# Side-chain swaps in a minibinder for a GAF domain-containing protein

The target, a GAF domain-containing protein from a Flavobacteriales bacterium: MNLASPPLRDLAERLLAEERAPGEGASDPPVARVCGKLGALLSKLAGAAGYRSLLSRALALAQVEAPALKTLHVLPDGKLIGFYEATEGTHKEEFARSEVALVAQLLGLLNTFIGEPLTLQLVKEAWPEIVLDPSSDSPKT

The starting design, a 69-residue minibinder: SEEEVERLRRIAERMVAFLFREVRGSPNAREYRRRLRRLRRLVRRSNSPEELREFISELFELYIEIEED

Modelled complex:
């Protein structure tokens, strides 16, 4: 099962770009920060256990296409670990594509469960400056 | 607030409808439908954001169970 449509991959790339730290070495990859911001908002909808379940499912779906993610695990508190192994063993461009896959799967699960309008509302809440292209998302409400 | 309750209820009912479609073909479909009908009734009767969040969390867990079948 693959919930990561091309529009969702495009959105995922934009979110990851928002979290890239241009002036410092990244101790956490952008994907960790994206998932963390969405997690804070998702925990308000579903509690920490619900967020953990969604993130675990998104990771499992993304691991089908992105072998670099197979070292990642979701801790009971919802935190992703295993990035050291993933980044050490993976070309930077391949890891960047893997990050897109994970975020896109998470967004796809959100679209499935709460619908695209509310999903985009959460994205806009987490990243108020982001530009969303209403013509790129189909189907819509 | 009343707006928050209505939003959470709408989300939960959307999840219930989605899960009714997902249980098709499951060997446990009868049990899952019973749990979904109970959750739907609880969702419709609740005016508590805290309760609705708990029901949504239960719906996510139920989704994982259905997908693992």
């Amino acid at each position: 099962m693959n919930l990561a449509s091309p529009p969702l991959r495009d959105l995922a790339e934009r979110l990851l770009a928002e979290e890239r730290a241009p002036g410092e070495g990244a101790s956490d990859p952008p994907v960790a920060r994206v998932c963390g911001k969405l997690g804070a908002l998702l925990s308000k909808l579903a509690g920490a256990a619900g967020y953990r379940s969604l993130l675990s499912r998104a990771l499992a779906l993304a691991q089908v296409e992105a072998p670099a993610l197979k070292t990642l695990h979701v801790l009971p508190d919802g935190k992703l670990i295993g990035f050291y192994e993933a980044t050490e063993g993976t070309h930077k461009e391949e890891f960047a594509r893997s990050e897109v896959a994970l975020v896109a799967q998470l967004l796809g699960l959100l679209n499935t469960f709460i619908g695209e309008p509310l999903t985009l509302q959460l994205v806009k809440e987490a990243w108020p400056e982001i530009v969303l292209d209403p013509s790129s998302d189909s189907p819509k409400t | 607030s009343e707006e928050e309750v209505e939003r959470l209820r709408r989300i939960a009912e959307r999840m219930v409808a989605f899960l009714f479609r997902e249980v098709r073909g499951s060997p446990n479909a009868r049990e899952y439908r019973r749990r979904l009908r109970r959750l739907r009734r609880l969702v419709r009767r609740s005016n508590s954001p805290e309760e609705l969040r708990e029901f949504i969390s239960e719906l996510f867990e139920l989704y994982i169970e259905i997908e693992e079948d």

The site is mostly helical. It includes target residues from Leu42 to Arg57 and from Leu109 to Leu118, along with Met1, and the binder meets it with helices 1 and 3.

All structures are computed, and every statement about binding comes from a prediction, with nothing measured. Each variant makes swaps in the binder and is compared with the reference, the best design so far, which is initially the starting design.

## 1. Ser57Asp/Phe60Tyr

In binder helix 3, Ser57 grazes target Ala46, Ala49 and Gly50, while Phe60 rests on target Ala46, Gly50, Leu54 and Phe113. What happens when they become aspartate and tyrosine?

Result: Computed binding goes down, and no reliable pose emerges. Both swaps bring polar groups toward a largely nonpolar surface, which may be costly, but their effects cannot be separated here.

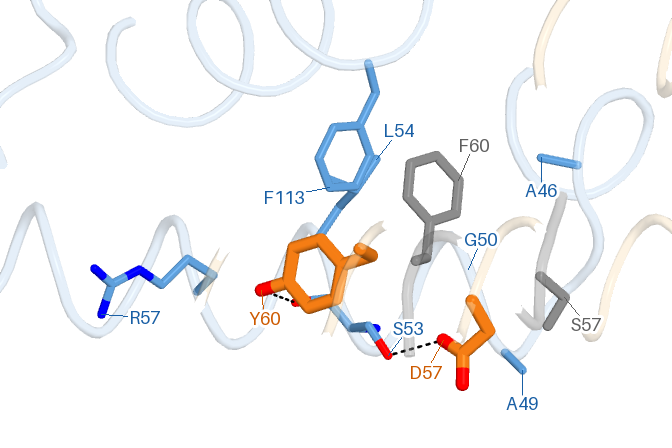
Ser57Asp/Phe60Tyr near target Ala46, Gly50, Leu54 and Phe113, with old side chains gray, new ones orange and target residues blue. Throughout, dashed lines are the polar contacts of just the one model drawn; the text counts only contacts that most of the models share.

## 2. Ile64Leu

Binder Ile64, in helix 3, lies against target Ser53 and Arg57. How does its isomer leucine compare?

Result: Predicted binding is about the same, so the reference stays. Leucine keeps the Ser53 contact but leaves Arg57, suggesting some freedom in side-chain shape here.

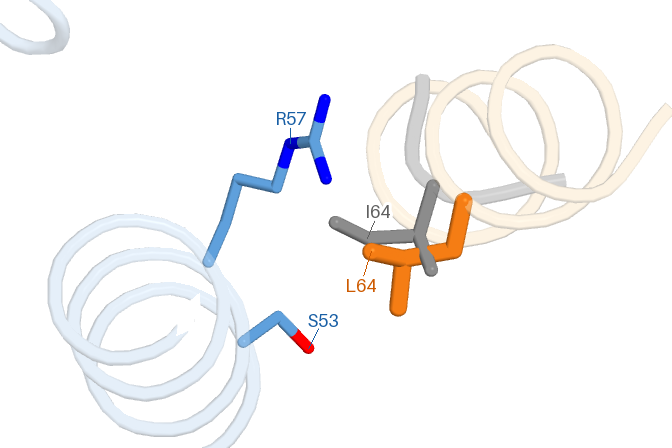
Ile64Leu beside target Ser53 and Arg57.

## 3. Arg53Val

Binder Arg53, in helix 3, hydrogen-bonds to the backbone of target Lys44 and touches Leu45. What does a short, nonpolar valine do there?

Result: The swap is predicted to strengthen binding, and this variant becomes the reference. Valine gives up the hydrogen bond but contacts both Leu45 and Ala46 on the target. A compact hydrophobic group probably suits this patch better than a long, charged one.

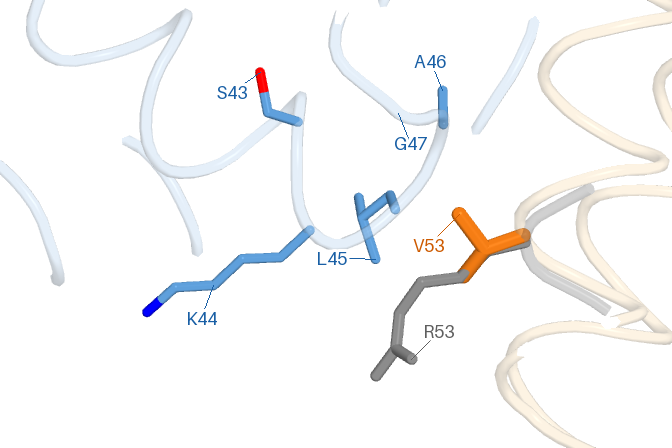
Arg53Val with target Lys44, Leu45 and Ala46.

## 4. Ile11Trp

In binder helix 1, Ile11 nestles against target Ile114 and Leu118. How does the much larger tryptophan fare?

Result: The variant is predicted to bind worse and is set aside. Its placement on the target is uncertain. Tryptophan is also hydrophobic, so the likely difficulty is fitting its rigid double ring.

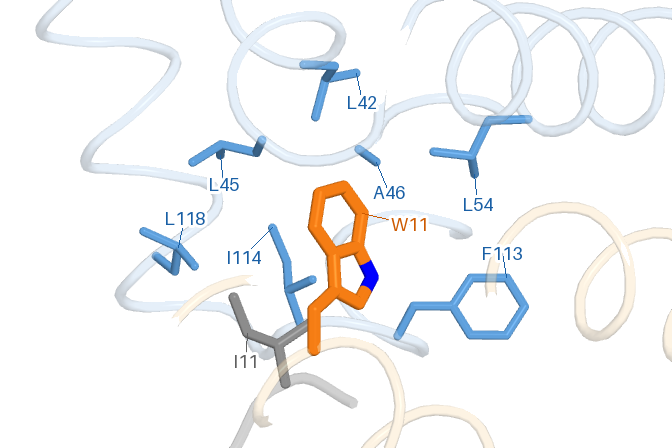
Ile11Trp near target Leu45, Ile114 and Leu118.

## 5. Arg14Gly/Phe60Tyr

Binder Arg14, in helix 1, hydrogen-bonds to the backbone of target Thr112 and leans on Phe113 and Ile114. Binder Phe60 covers target Ala46, Gly50, Leu54 and Phe113. What follows from glycine and tyrosine at these positions?

Result: Computed binding goes down sharply, with no dependable pose, and the reference holds. Glycine removes a side chain and tends to destabilize helices, but the tyrosine could also account for the loss.

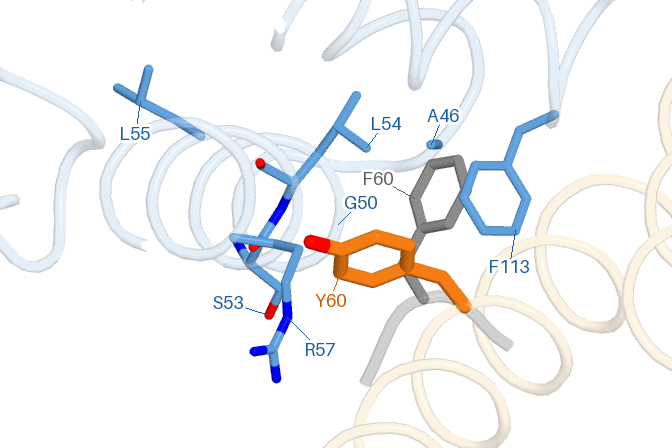
The Phe60Tyr swap of this pair, with target Ala46, Gly50, Leu54 and Phe113.

## 6. Tyr63Asp

Binder Tyr63, in helix 3, hydrogen-bonds to target Arg57 and sits against Arg57, Leu109 and Phe113. How does a negatively charged aspartate do near that arginine?

Result: The swap is predicted to diminish binding and is dropped. The model finds no convincing pose. Aspartate could in principle pair with arginine, but it probably cannot replace a ring against the target's hydrophobic residues.

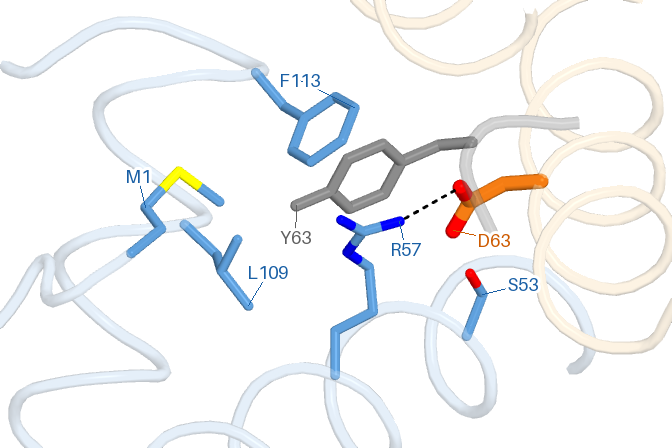
Tyr63Asp near target Arg57, Leu109 and Phe113.

## 7. Tyr63Phe

Binder Tyr63 meets target Leu109 and Phe113 and makes its hydrogen bond to Arg57. What if only its hydroxyl is removed?

Result: This variant is predicted to bind more weakly, so tyrosine stays. Phenylalanine still touches Leu109 and Phe113 but loses both the hydrogen bond and the packing with Arg57. Together, the two swaps at this position suggest that ring and hydroxyl each contribute.

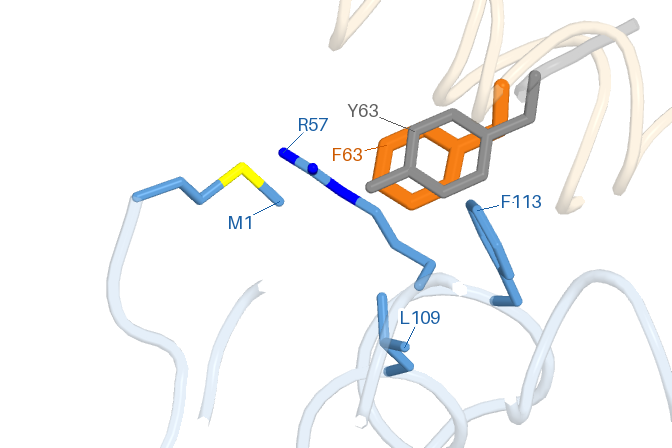
Tyr63Phe with target Arg57, Leu109 and Phe113.

## 8. Glu67Gln

Near the end of binder helix 3, Glu67 lies along target Arg57 and forms a salt bridge with it. What is the effect of neutral glutamine?

Result: Computed binding holds about steady, and the reference is unchanged. Glutamine still lies along Arg57 and hydrogen-bonds to it, so the negative charge appears dispensable.

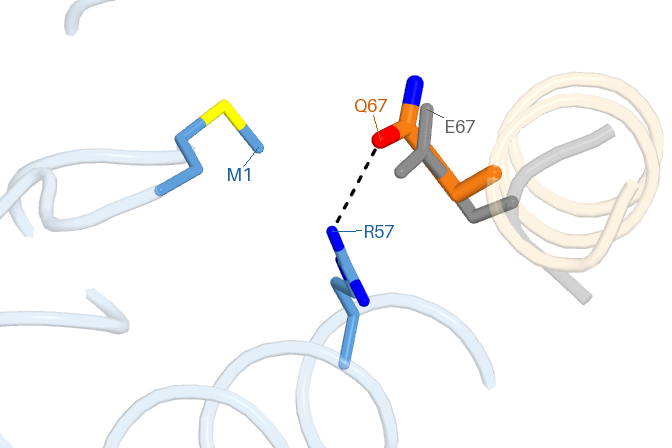
Glu67Gln with target Met1 and Arg57.

## 9. Phe60Tyr

Binder Phe60 fits against target Ala46, Gly50, Leu54 and Phe113. What does adding a hydroxyl do when nothing else changes?

Result: It is predicted to weaken binding greatly and is not kept. No trustworthy pose is found. The hydroxyl at the ring's tip may be crowded or buried without a partner. This swap could be enough to explain variants 1 and 5, leaving the effects of Ser57Asp and Arg14Gly unknown.

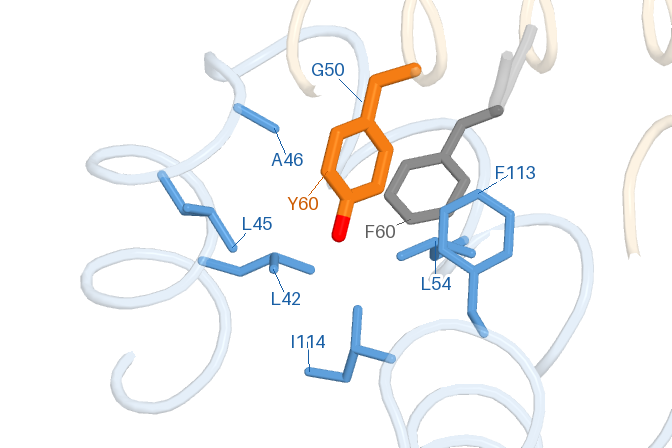
Phe60Tyr among target Ala46, Gly50, Leu54 and Phe113.

## 10. Met15Ser

Binder Met15, in helix 1, touches target Phe113. How does a small, polar serine compare?

Result: The swap is predicted to boost binding substantially, giving a new reference that also carries Val53. Serine still touches Phe113. In addition, binder Leu19 now reaches target Phe113, and binder Tyr63 reaches target Leu54. Removing methionine's bulk plausibly lets both helices settle closer to the target.

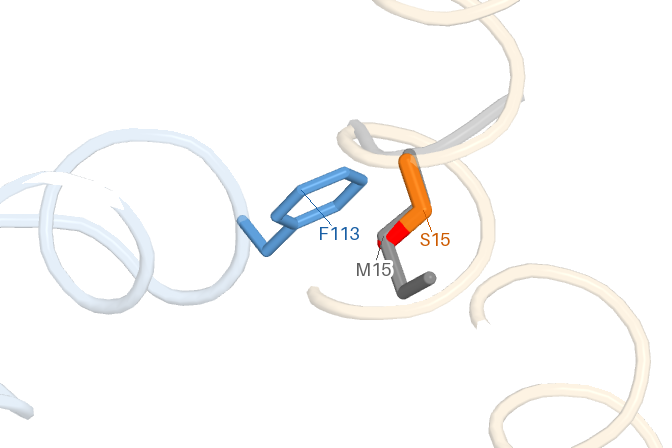
Met15Ser beside target Phe113.

## 11. Phe60Met

The ring of binder Phe60 contacts target Ala46, Gly50, Leu54 and Phe113. What happens with methionine, which is nonpolar but flexible?

Result: Computed binding goes down steeply, and Phe60 remains. Methionine reaches the same target residues, but binder Leu19, Ile56 and Tyr63 lose touch with target Phe113, Leu45 and Leu54, respectively. A thin chain may fill this space less well than a flat ring.

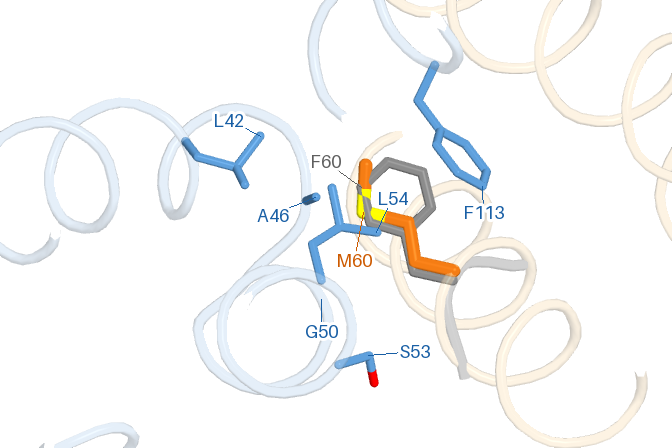
Phe60Met among target Ala46, Gly50, Leu54 and Phe113.

## 12. Phe60Trp

With binder Phe60 still on target Ala46, Gly50, Leu54 and Phe113, how does a larger aromatic side chain fare?

Result: Predicted binding is essentially unchanged, and the reference keeps phenylalanine. Tryptophan retains those contacts and adds target Ile114, while binder Leu19 leaves target Phe113 and binder Ile56 leaves target Leu45. The gains and losses may cancel. The site apparently accepts a broad ring, so size alone is unlikely to explain the tyrosine result.

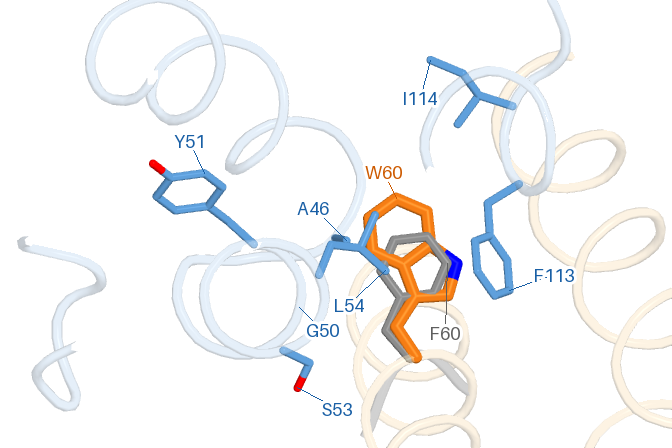
Phe60Trp with target Ala46, Gly50, Leu54, Phe113 and Ile114.

## 13. Phe60Val

Binder Phe60 spans the space from target Ala46 and Gly50 to Leu54 and Phe113. What if it shrinks to valine?

Result: The variant is predicted to bind far worse and is discarded. Valine loses target Ala46 and picks up Ser53. New hydrogen bonds join binder Ser15 to the target Phe113 backbone and binder Glu61 to target Ser53. However, binder Arg14 loses its bond to the target Thr112 backbone, and binder Arg7 and Leu19 lose their packing. The interface seems to shift around an underfilled space.

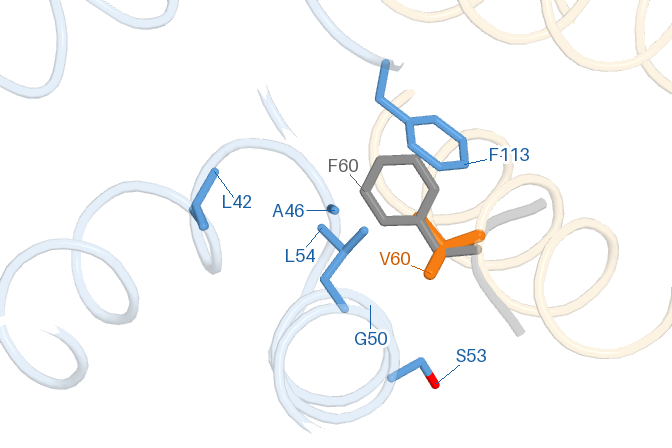
Phe60Val with target Gly50, Ser53, Leu54 and Phe113.

## 14. Glu67Lys

Binder Glu67 makes its salt bridge with target Arg57. What does reversing the charge do?

Result: Computed binding barely moves, and the reference stands. Lysine lies against Arg57 despite their like charges, and binder Tyr63 slips off target Leu54. As with glutamine, charge seems to matter little here, perhaps because water screens it.

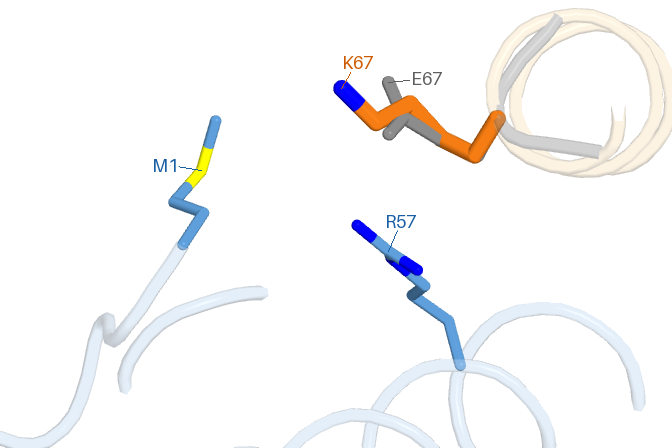
Glu67Lys with target Met1 and Arg57.

## 15. Glu61Phe

Binder Glu61, in helix 3, forms a salt bridge with target Arg52. How does phenylalanine do in its place?

Result: The swap is predicted to diminish binding severely, so glutamate stays. The ring only brushes target Ser53, apparently giving up a charge pair for almost no packing. This salt bridge may matter more than the one at position 67, though the ring itself could also be unfavorable.

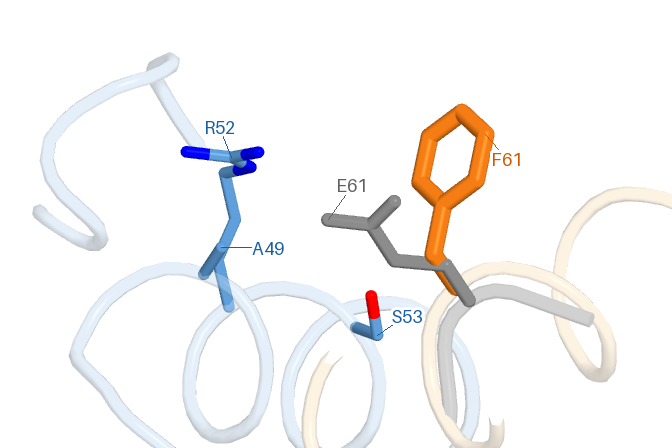
Glu61Phe near target Ala49, Arg52 and Ser53.

## 16. Leu8Val/Glu67Leu

Binder Leu8, in helix 1, rests on target Leu45, and binder Glu67 pairs with target Arg57. What do valine and leucine at these positions bring?

Result: The pair is predicted to bind much more weakly, and neither swap is kept. Val8 hardly reaches target Leu45, while Leu67 still touches target Arg57. Binder Leu19 loses target Phe113, and binder Tyr63 loses target Leu54 and its hydrogen bond to Arg57. Since position 67 has tolerated other swaps, the shorter Val8 is a plausible cause, but it is not isolated.

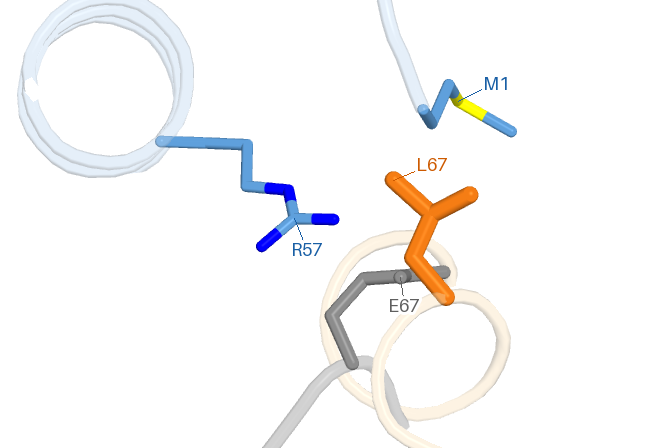
The Glu67Leu swap of this pair, with target Met1 and Arg57.

## 17. Ile64Leu/Glu67Val

Binder Ile64 touches target Ser53 and Arg57, and binder Glu67 is salt-bridged to that arginine. How do leucine and valine perform together?

Result: Computed binding goes up, and both swaps join Ser15 and Val53 in the reference. Leu64 contacts target Ser53, Ser56 and Arg57, while Val67 sits against Arg57. Nonpolar packing along the arginine may outweigh the lost salt bridge. Ile64Leu alone made little difference in an earlier design and Glu67Val is untested alone, so the credit belongs to the pair.

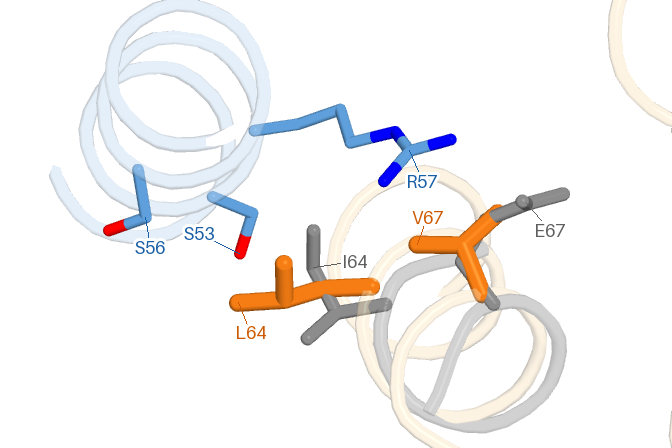
Ile64Leu/Glu67Val with target Ser53, Ser56 and Arg57.

## 18. Leu8Val/Leu19Asn

In binder helix 1, Leu8 contacts target Leu45 and Leu19 contacts target Phe113. What happens when they become valine and asparagine?

Result: The swaps are predicted to weaken binding, and the reference is retained. Val8 only skims Leu45, and Asn19 makes no lasting contact with the target. Both reduce hydrophobic packing, so either or both could be responsible.

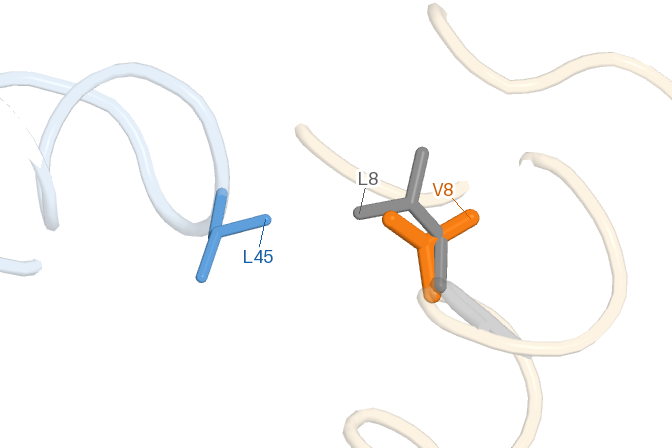
The Leu8Val swap of this pair, beside target Leu45.

## What this target wants from a binder

The best design overall is variant 17, carrying Met15Ser/Arg53Val/Ile64Leu/Glu67Val. It is predicted to bind far more tightly than the starting design, with a confidently modelled interface.

Its sequence: SEEEVERLRRIAERSVAFLFREVRGSPNAREYRRRLRRLRRLVRRSNSPEELVEFISELFELYLEIVED

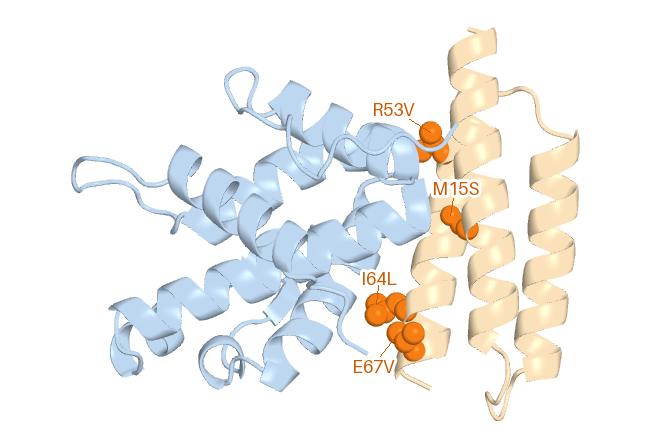
The final complex, with the target pale blue, the binder pale orange and side chains that differ from the start as orange spheres.

The predictions favor a large aromatic side chain at binder position 60, facing target Ala46, Gly50, Leu54 and Phe113. Phenylalanine and tryptophan do about equally well, whereas tyrosine, methionine and valine are best avoided. At position 63 they favor tyrosine over phenylalanine or aspartate, probably because it combines ring packing with a hydrogen bond to target Arg57.

In binder helix 1, they favor small serine over methionine at position 15, next to target Phe113, and isoleucine over bulky tryptophan at 11. Leu8, Arg14 and Leu19 seem worth keeping, though each was changed only alongside another residue.

Along helix 3, they favor compact valine at 53, against target Leu45 and Ala46, and glutamate over phenylalanine at 61, opposite target Arg52. Charge at 67 appears to count for little, and the preferred combination beside target Arg57 is the nonpolar pair Leu64 and Val67.